# Side-chain replacements in a nanobody against RsfS

The target was the ribosomal silencing factor RsfS: MQERIERIIKILDAKKAEAIEAIDMSGREYIAKCVIIATTMGERHAYSLTDDLKEGLKDEGEQFLGIESSGDWVVIDLGDILIHLMSAQYRAKYNIEEFLSKLKEVKA

The starting binder was a nanobody: QLQLVESGGGLVQAGGSMRLSCAASGTLSFIYMGWHRQAPGKQRELVAKIIVGIPDYDDSVKGRFTISRDNTKNTVYLQMNSLKVEDTAVYYCAASYGWGFGLTYWGQGTQVTVSS

In silico complex, binder last:
Amino acid sequence: MQERIERIIKILDAKKAEAIEAIDMSGREYIAKCVIIATTMGERHAYSLTDDLKEGLKDEGEQFLGIESSGDWVVIDLGDILIHLMSAQYRAKYNIEEFLSKLKEVKA
Amino acid sequence: QLQLVESGGGLVQAGGSMRLSCAASGTLSFIYMGWHRQAPGKQRELVAKIIVGIPDYDDSVKGRFTISRDNTKNTVYLQMNSLKVEDTAVYYCAASYGWGFGLTYWGQGTQVTVSS
Repeated sequence: MQERIERIIKILDAKKAEAIEAIDMSGREYIAKCVIIATTMGERHAYSLTDDLKEGLKDEGEQFLGIESSGDWVVIDLGDILIHLMSAQYRAKYNIEEFLSKLKEVKA
Repeated sequence: QLQLVESGGGLVQAGGSMRLSCAASGTLSFIYMGWHRQAPGKQRELVAKIIVGIPDYDDSVKGRFTISRDNTKNTVYLQMNSLKVEDTAVYYCAASYGWGFGLTYWGQGTQVTVSS
């Protein structure tokens, strides 16, 4: 898990995504174990990052289960990792980090 | 198995009100929850969505319909006021971890019939 997250972050950082955060969801009731959120310069940058992730991860055993986009917001589903590529405007508007932080914790 | 179950549909006179509910089975939470509808002979169309806590509405229902969610129950609601015959459709609940396409779970639908 950690090695995969670091690889994804390295690709995003090298391609000028900003404010890259990896949120550990393993202790919460959520579909993914990790959510990666990165700020883009806009729609074209988000699509370019998506292509860079596909190319950079193709030989690492990652399965791209789904890619969904609407304007300046792309969501990439790797199964146990979800990646959100968002403009600064959309990231501030929806504040996904706060939403995820309030989700129900898994009881031990 | 994740399931979305709609309730609250039925027959109502024009000008009336109705509240739809949709509960997700299990404990998973969604970034996107929404309501779509499909009238006979038409394509399914978005009615209202709520992303995290921010609602958005189709122009045809603005001011008449209100979407809300209860994250503790994994439930989304649609309050429909000032109903028109044109609102007659099967109403489908949708939930997604993304923008509402490609990663979306759908309910089976509930019929709303508005009589004049």

The site spanned target strands carrying E68, W73 and V75, a helical patch including Y94, I96 and F99, and a loop bearing E29, Y30 and I31. The nanobody's CDR3 lay against the strands and loop, CDR2 mainly against the helical patch, and CDR1 against the patch and loop.

Numbering is sequential along each chain and follows no antibody scheme. Every structure and every verdict on binding was computed rather than measured. Each variant was compared with its parent, the best design up to that point.

## W99F

Replacing this CDR3 tryptophan with phenylalanine was predicted to be neutral. The smaller ring kept the packing against target E68, S70 and W73 and added S69 and V75, while the backbone hydrogen bond to E68 survived. Either aromatic ring apparently suited this surface, and the parent stayed unchanged.

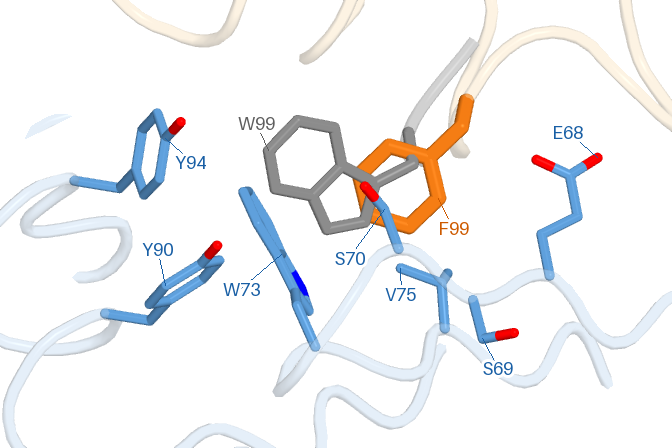
W99F near target E68, S70 and W73, with the old side chain gray, the new one orange and target residues blue. The close-ups each come from a single predicted structure, whose polar contacts are dashed; only those that persist from model to model count as bonds in the text.

## L103D

Aspartate at CDR3 position 103 lowered predicted affinity. The leucine had rested against target D77, whereas the variant could not be placed reliably. Repulsion between neighboring carboxylates is a plausible cause.

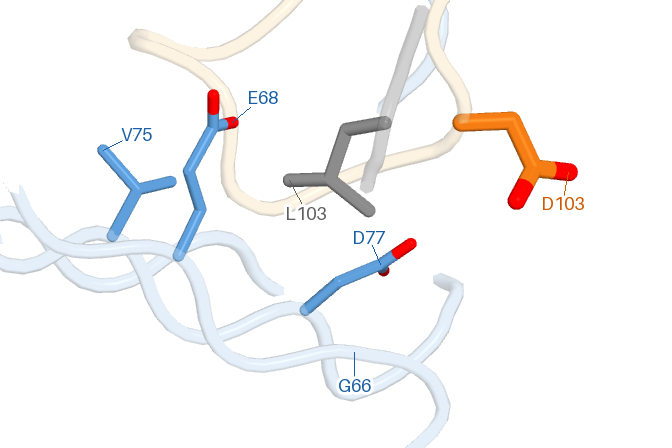
L103D laid onto the parent's pose, near target E68, V75 and D77.

## V52M

The CDR2 variant V52M ranked lower. Valine had packed against target F99, and methionine left the binding mode uncertain. The longer, more flexible chain may have fitted poorly against the helical patch.

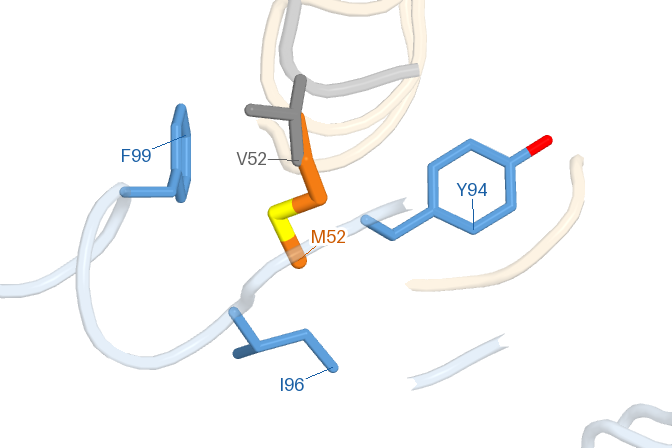
V52M beside target Y94, I96 and F99.

## F101L

In CDR3, F101L left predicted affinity about the same and was not retained. The phenylalanine had hydrogen-bonded to target E68 through its backbone, while leucine only grazed that residue. The aromatic ring therefore seemed dispensable.

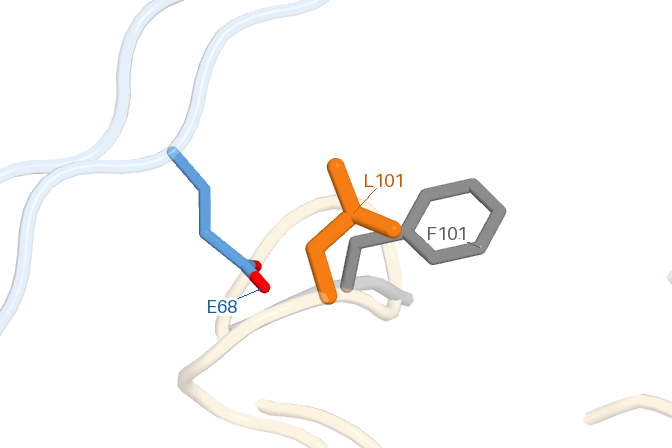
F101L beside target E68.

## I54Y

Tyrosine at CDR2 position 54 ranked level with the parent and was set aside. Like isoleucine, it packed against target K93 and Y94, and it added a hydrogen bond to the K93 backbone. Such a bond may gain little when it merely replaces bonds to water.

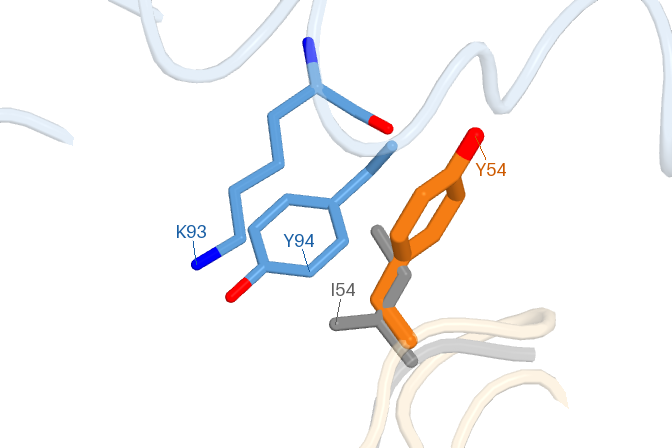
I54Y with target K93 and Y94.

## I31Y

The replacement I31Y in the binder's CDR1 was predicted to be deleterious. Isoleucine had made nonpolar contacts with target I96 and F99; with tyrosine, no dependable complex emerged. The larger ring was possibly hard to accommodate.

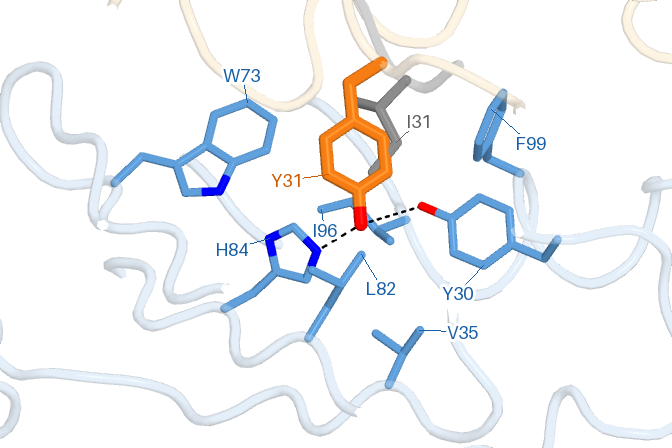
Binder I31Y among target W73, H84, I96 and F99.

## I31K

Lysine at the same position also ranked lower. Its placement was uncertain, but a charge where isoleucine had met target I96 and F99 would probably shed water without finding a compensating partner.

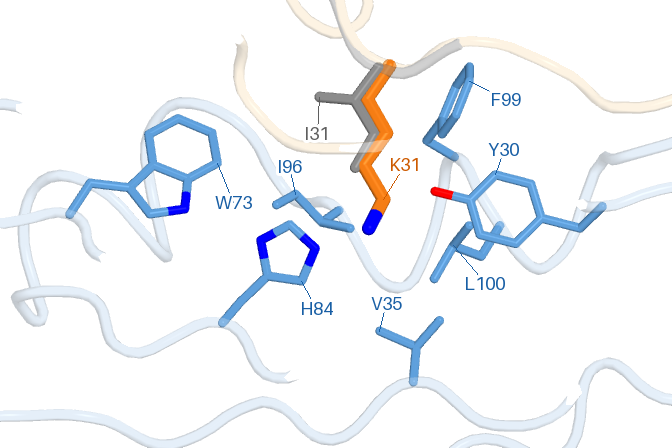
Binder I31K laid onto the parent's pose, near target W73, I96 and F99.

## Y97V

Predicted affinity was higher with Y97V in CDR3, and this variant became the parent. Tyrosine had lain against target Y30 and I31; valine kept I31 and exchanged Y30 for L82. Nearby, binder W99 gained packing against target S69 and a hydrogen bond to the W73 backbone, although binder G100 lost its backbone bond to E68. A compact aliphatic side chain may have let the loop settle more closely.

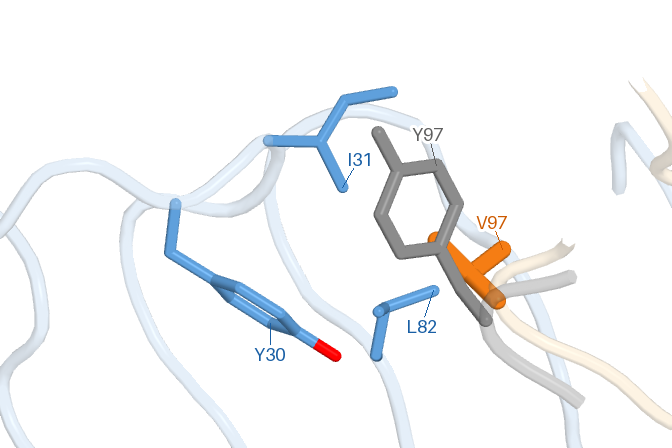
Y97V with target Y30, I31 and L82.

## T104A

The CDR3 variant T104A ranked far higher and was carried forward with Y97V. Neither threonine nor alanine touched the target steadily. Elsewhere, binder W99 gained a hydrogen bond to the target E68 backbone, and binder G100 recovered its bond to E68 while binder L103 lost one. Binder I31 gained contact with target W73 and lost I96. The benefit was presumably indirect, perhaps arising from the shape of CDR3.

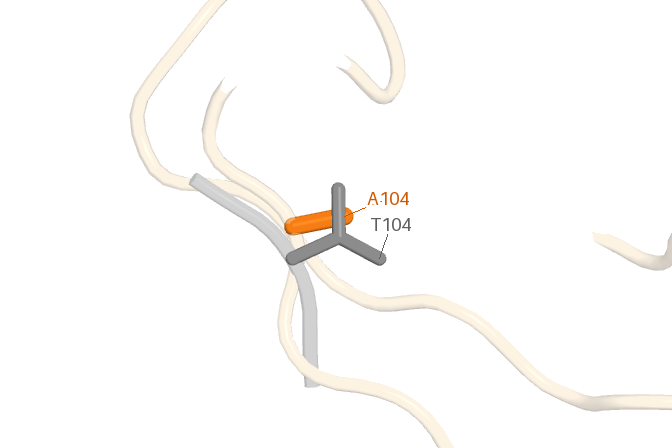
T104A, with no target residue near enough to be drawn.

## F30I

In CDR1, F30I sharply lowered predicted affinity. Phenylalanine had only brushed target F99, yet the variant had no reliable placement. So light a contact does not explain the loss; the ring may have supported the loop's own conformation.

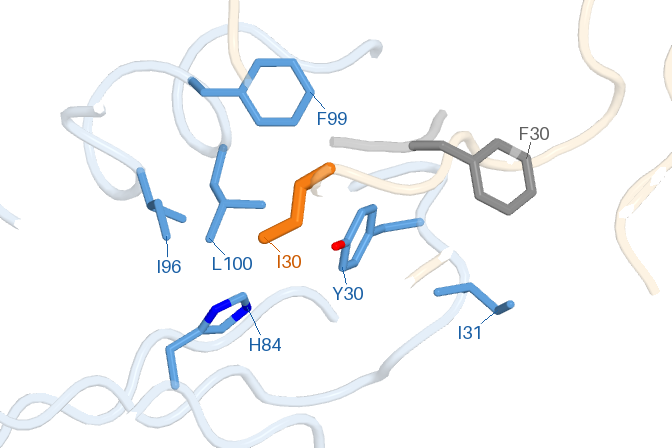
F30I near target Y30, I31, I96 and F99.

## W99R

Arginine at binder position 99 was predicted to be strongly deleterious. It kept the backbone bond to target E68 and the packing against W73, and bonded to the S70 backbone. Gone, however, were tryptophan's packing along target E68, S69 and S70 and its additional bonds to the E68 and W73 backbones. A flexible, charged chain seemed a poor substitute for a broad ring.

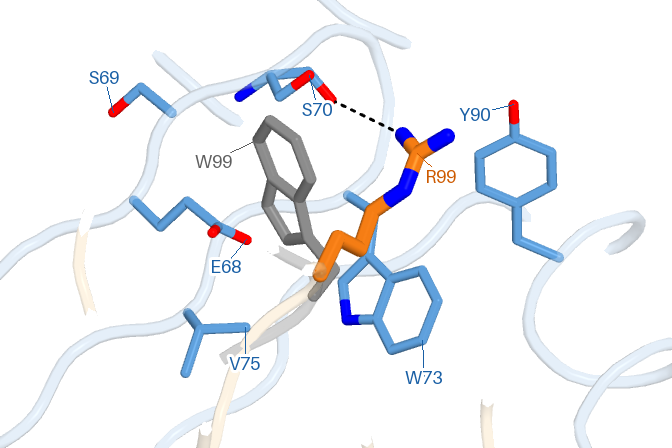
W99R beside target E68, S70 and W73.

## I51S

The CDR2 variant I51S ranked far lower. Isoleucine had contacted the aromatic target residues W73 and Y94, and serine gave no trustworthy model of the complex. A small polar group probably could not cover those rings.

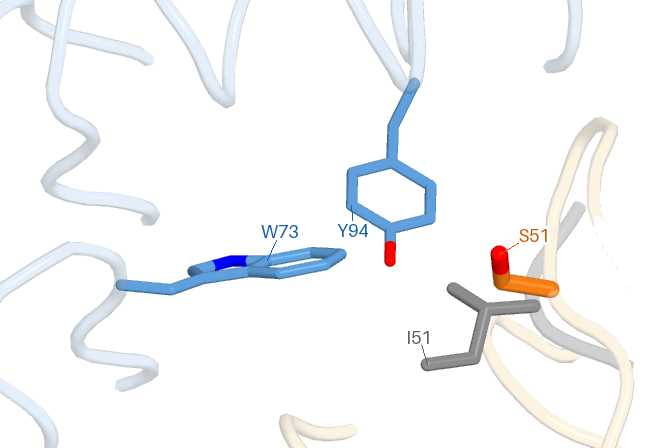
I51S laid onto the parent's pose, with target W73 and Y94.

## G98Y

Predicted affinity was much lower with G98Y in CDR3. Glycine had sat just within reach of target E68 and V75, and the variant's binding mode was unresolved. Tyrosine may have crowded the strands or disfavored a backbone conformation open to glycine.

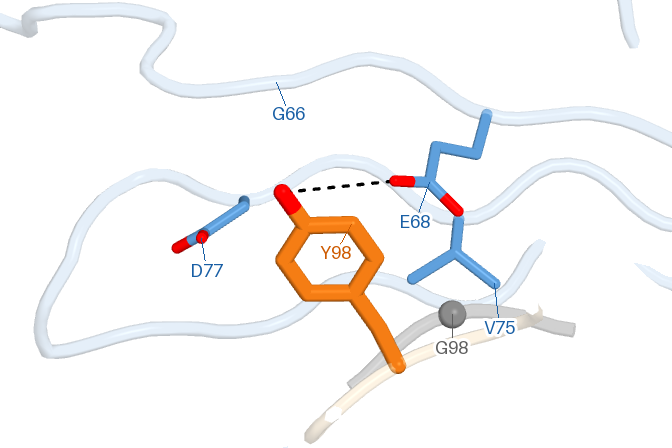
G98Y near target G66, E68, V75 and D77.

## F101P

Proline at CDR3 position 101 was predicted to be beneficial and joined the parent. It gave up phenylalanine's backbone bond to target E68 and touched that residue only lightly. Leucine had done likewise without benefit in an earlier parent, so these contacts do not explain the gain. Proline's restricted backbone may have steadied the loop.

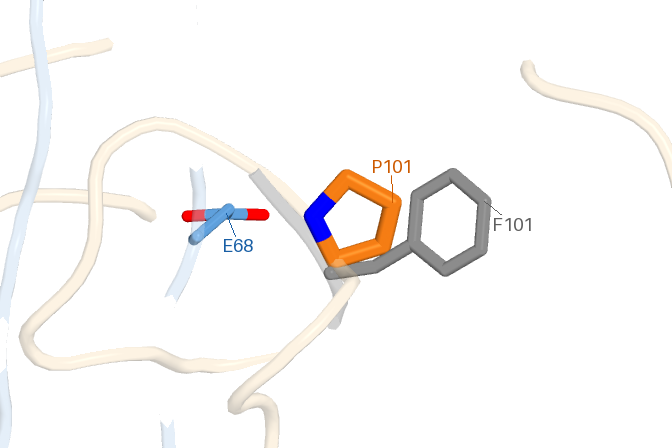
F101P beside target E68.

## I54F

The CDR2 replacement I54F was predicted to be neutral, and isoleucine stayed. Both residues packed against target K93 and Y94. Together with I54Y, this suggested that several large side chains could serve here.

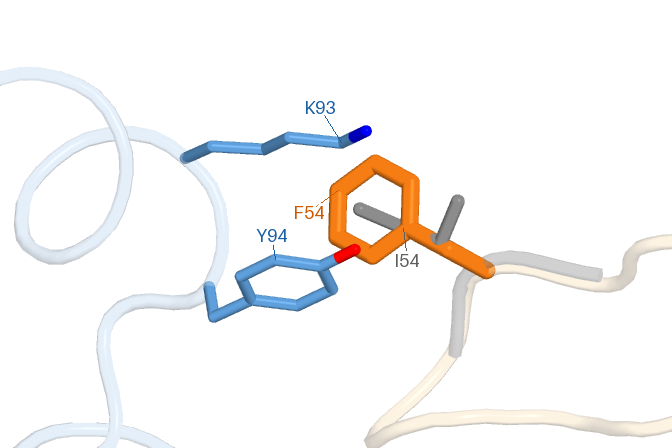
I54F with target K93 and Y94.

## I31Y in a later parent

With V97, A104 and P101 present, binder I31Y ranked far lower. This time the ring could be placed: it retained isoleucine's contacts in this parent, with target W73, I96 and F99, and hydrogen-bonded to H84. Binder T27, however, lost its hydrogen bond to target E29. Accommodating the ring may have strained CDR1 more than the new bond repaid.

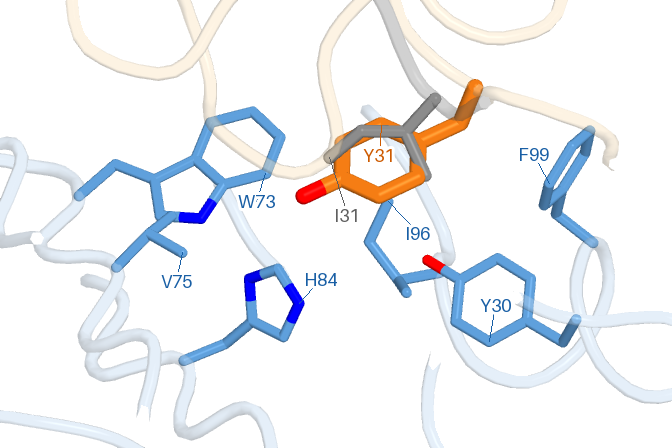
Binder I31Y with target W73, H84, I96 and F99.

## L103M

Methionine at binder position 103 left predicted affinity essentially unchanged and was not kept. Leucine now lay against target G66, E68 and V75, and methionine added I67. Unlike aspartate, it preserved a nonpolar surface, which appeared sufficient.

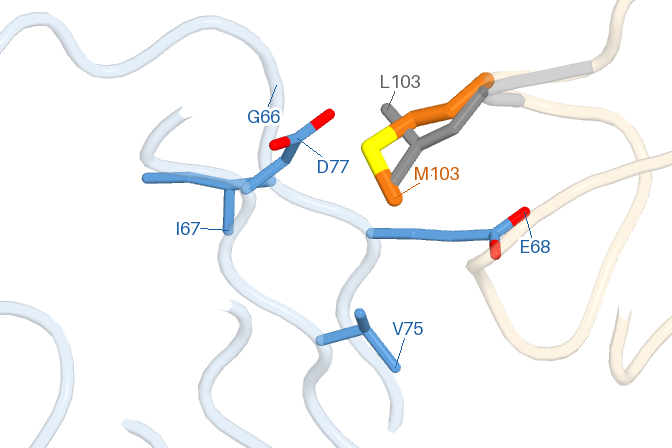
L103M along target G66, I67, E68 and V75.

## F30S

The CDR1 variant F30S ranked lower. Serine, like phenylalanine, scarcely met target F99, but binder T27 lost its hydrogen bond and packing with target E29, and binder L28 lost target Y30. Binder L2 gained contact with target I31. As with F30I, removing the ring may have disturbed the loop.

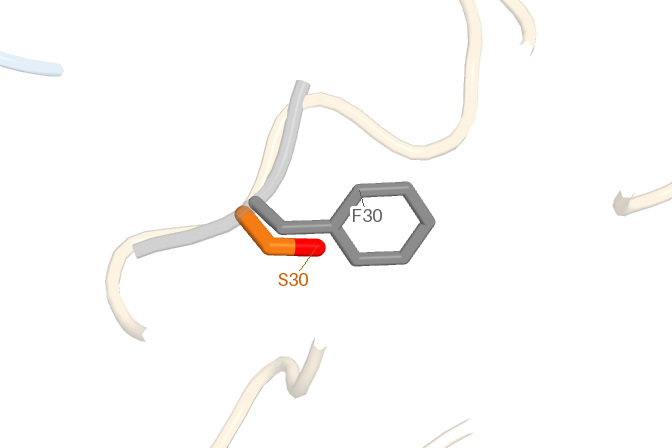
F30S, with no target residue close enough to appear.

## W99N

Asparagine at binder position 99 lowered predicted affinity. It kept the packing and hydrogen bond with target W73 and touched V75, but lost tryptophan's contacts with E68, S69 and S70. Binder Y105 also parted from target I31. The small amide probably covered too little of the strands.

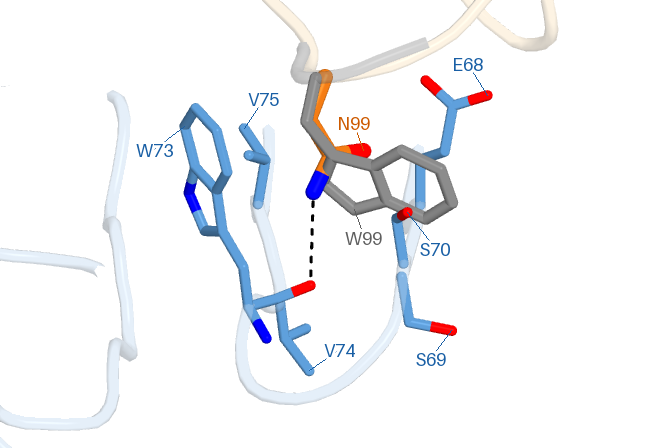
W99N near target E68, S70, W73 and V75.

## The final design

The best design combined Y97V, T104A and F101P: QLQLVESGGGLVQAGGSMRLSCAASGTLSFIYMGWHRQAPGKQRELVAKIIVGIPDYDDSVKGRFTISRDNTKNTVYLQMNSLKVEDTAVYYCAASVGWGPGLAYWGQGTQVTVSS

It ranked far higher than the starting nanobody, and its interface was predicted with confidence.

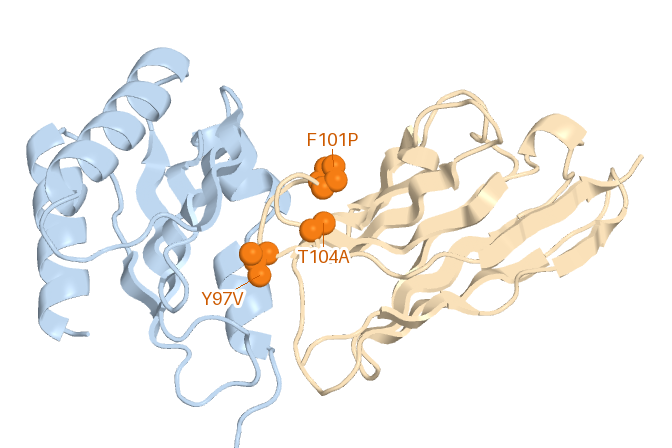
The final complex, with the target pale blue, the binder pale orange and side chains that differ from the start as orange spheres.

## What RsfS asks of a binder

Along the target's strands, the predictions favored an aromatic residue at binder position 99 and a CDR3 backbone able to hydrogen-bond to target E68. Around that anchor they preferred compact residues: valine at 97, glycine at 98, proline at 101 and alanine at 104. Binder position 103 accepted leucine or methionine.

Against target W73 and the helical patch, they favored branched aliphatic side chains at binder positions 31, 51 and 52, while 54 also tolerated aromatic rings. Binder T27 and L28 held the target's loop, apparently supported by binder F30.

The predictions disfavored charge at binder positions 31, 99 and 103, added bulk at 31, 52 and 98, small polar residues at 51 and 99, and loss of the ring at 30. An extra contact alone was a poor guide to predicted affinity, and residues that hardly met the target could matter greatly.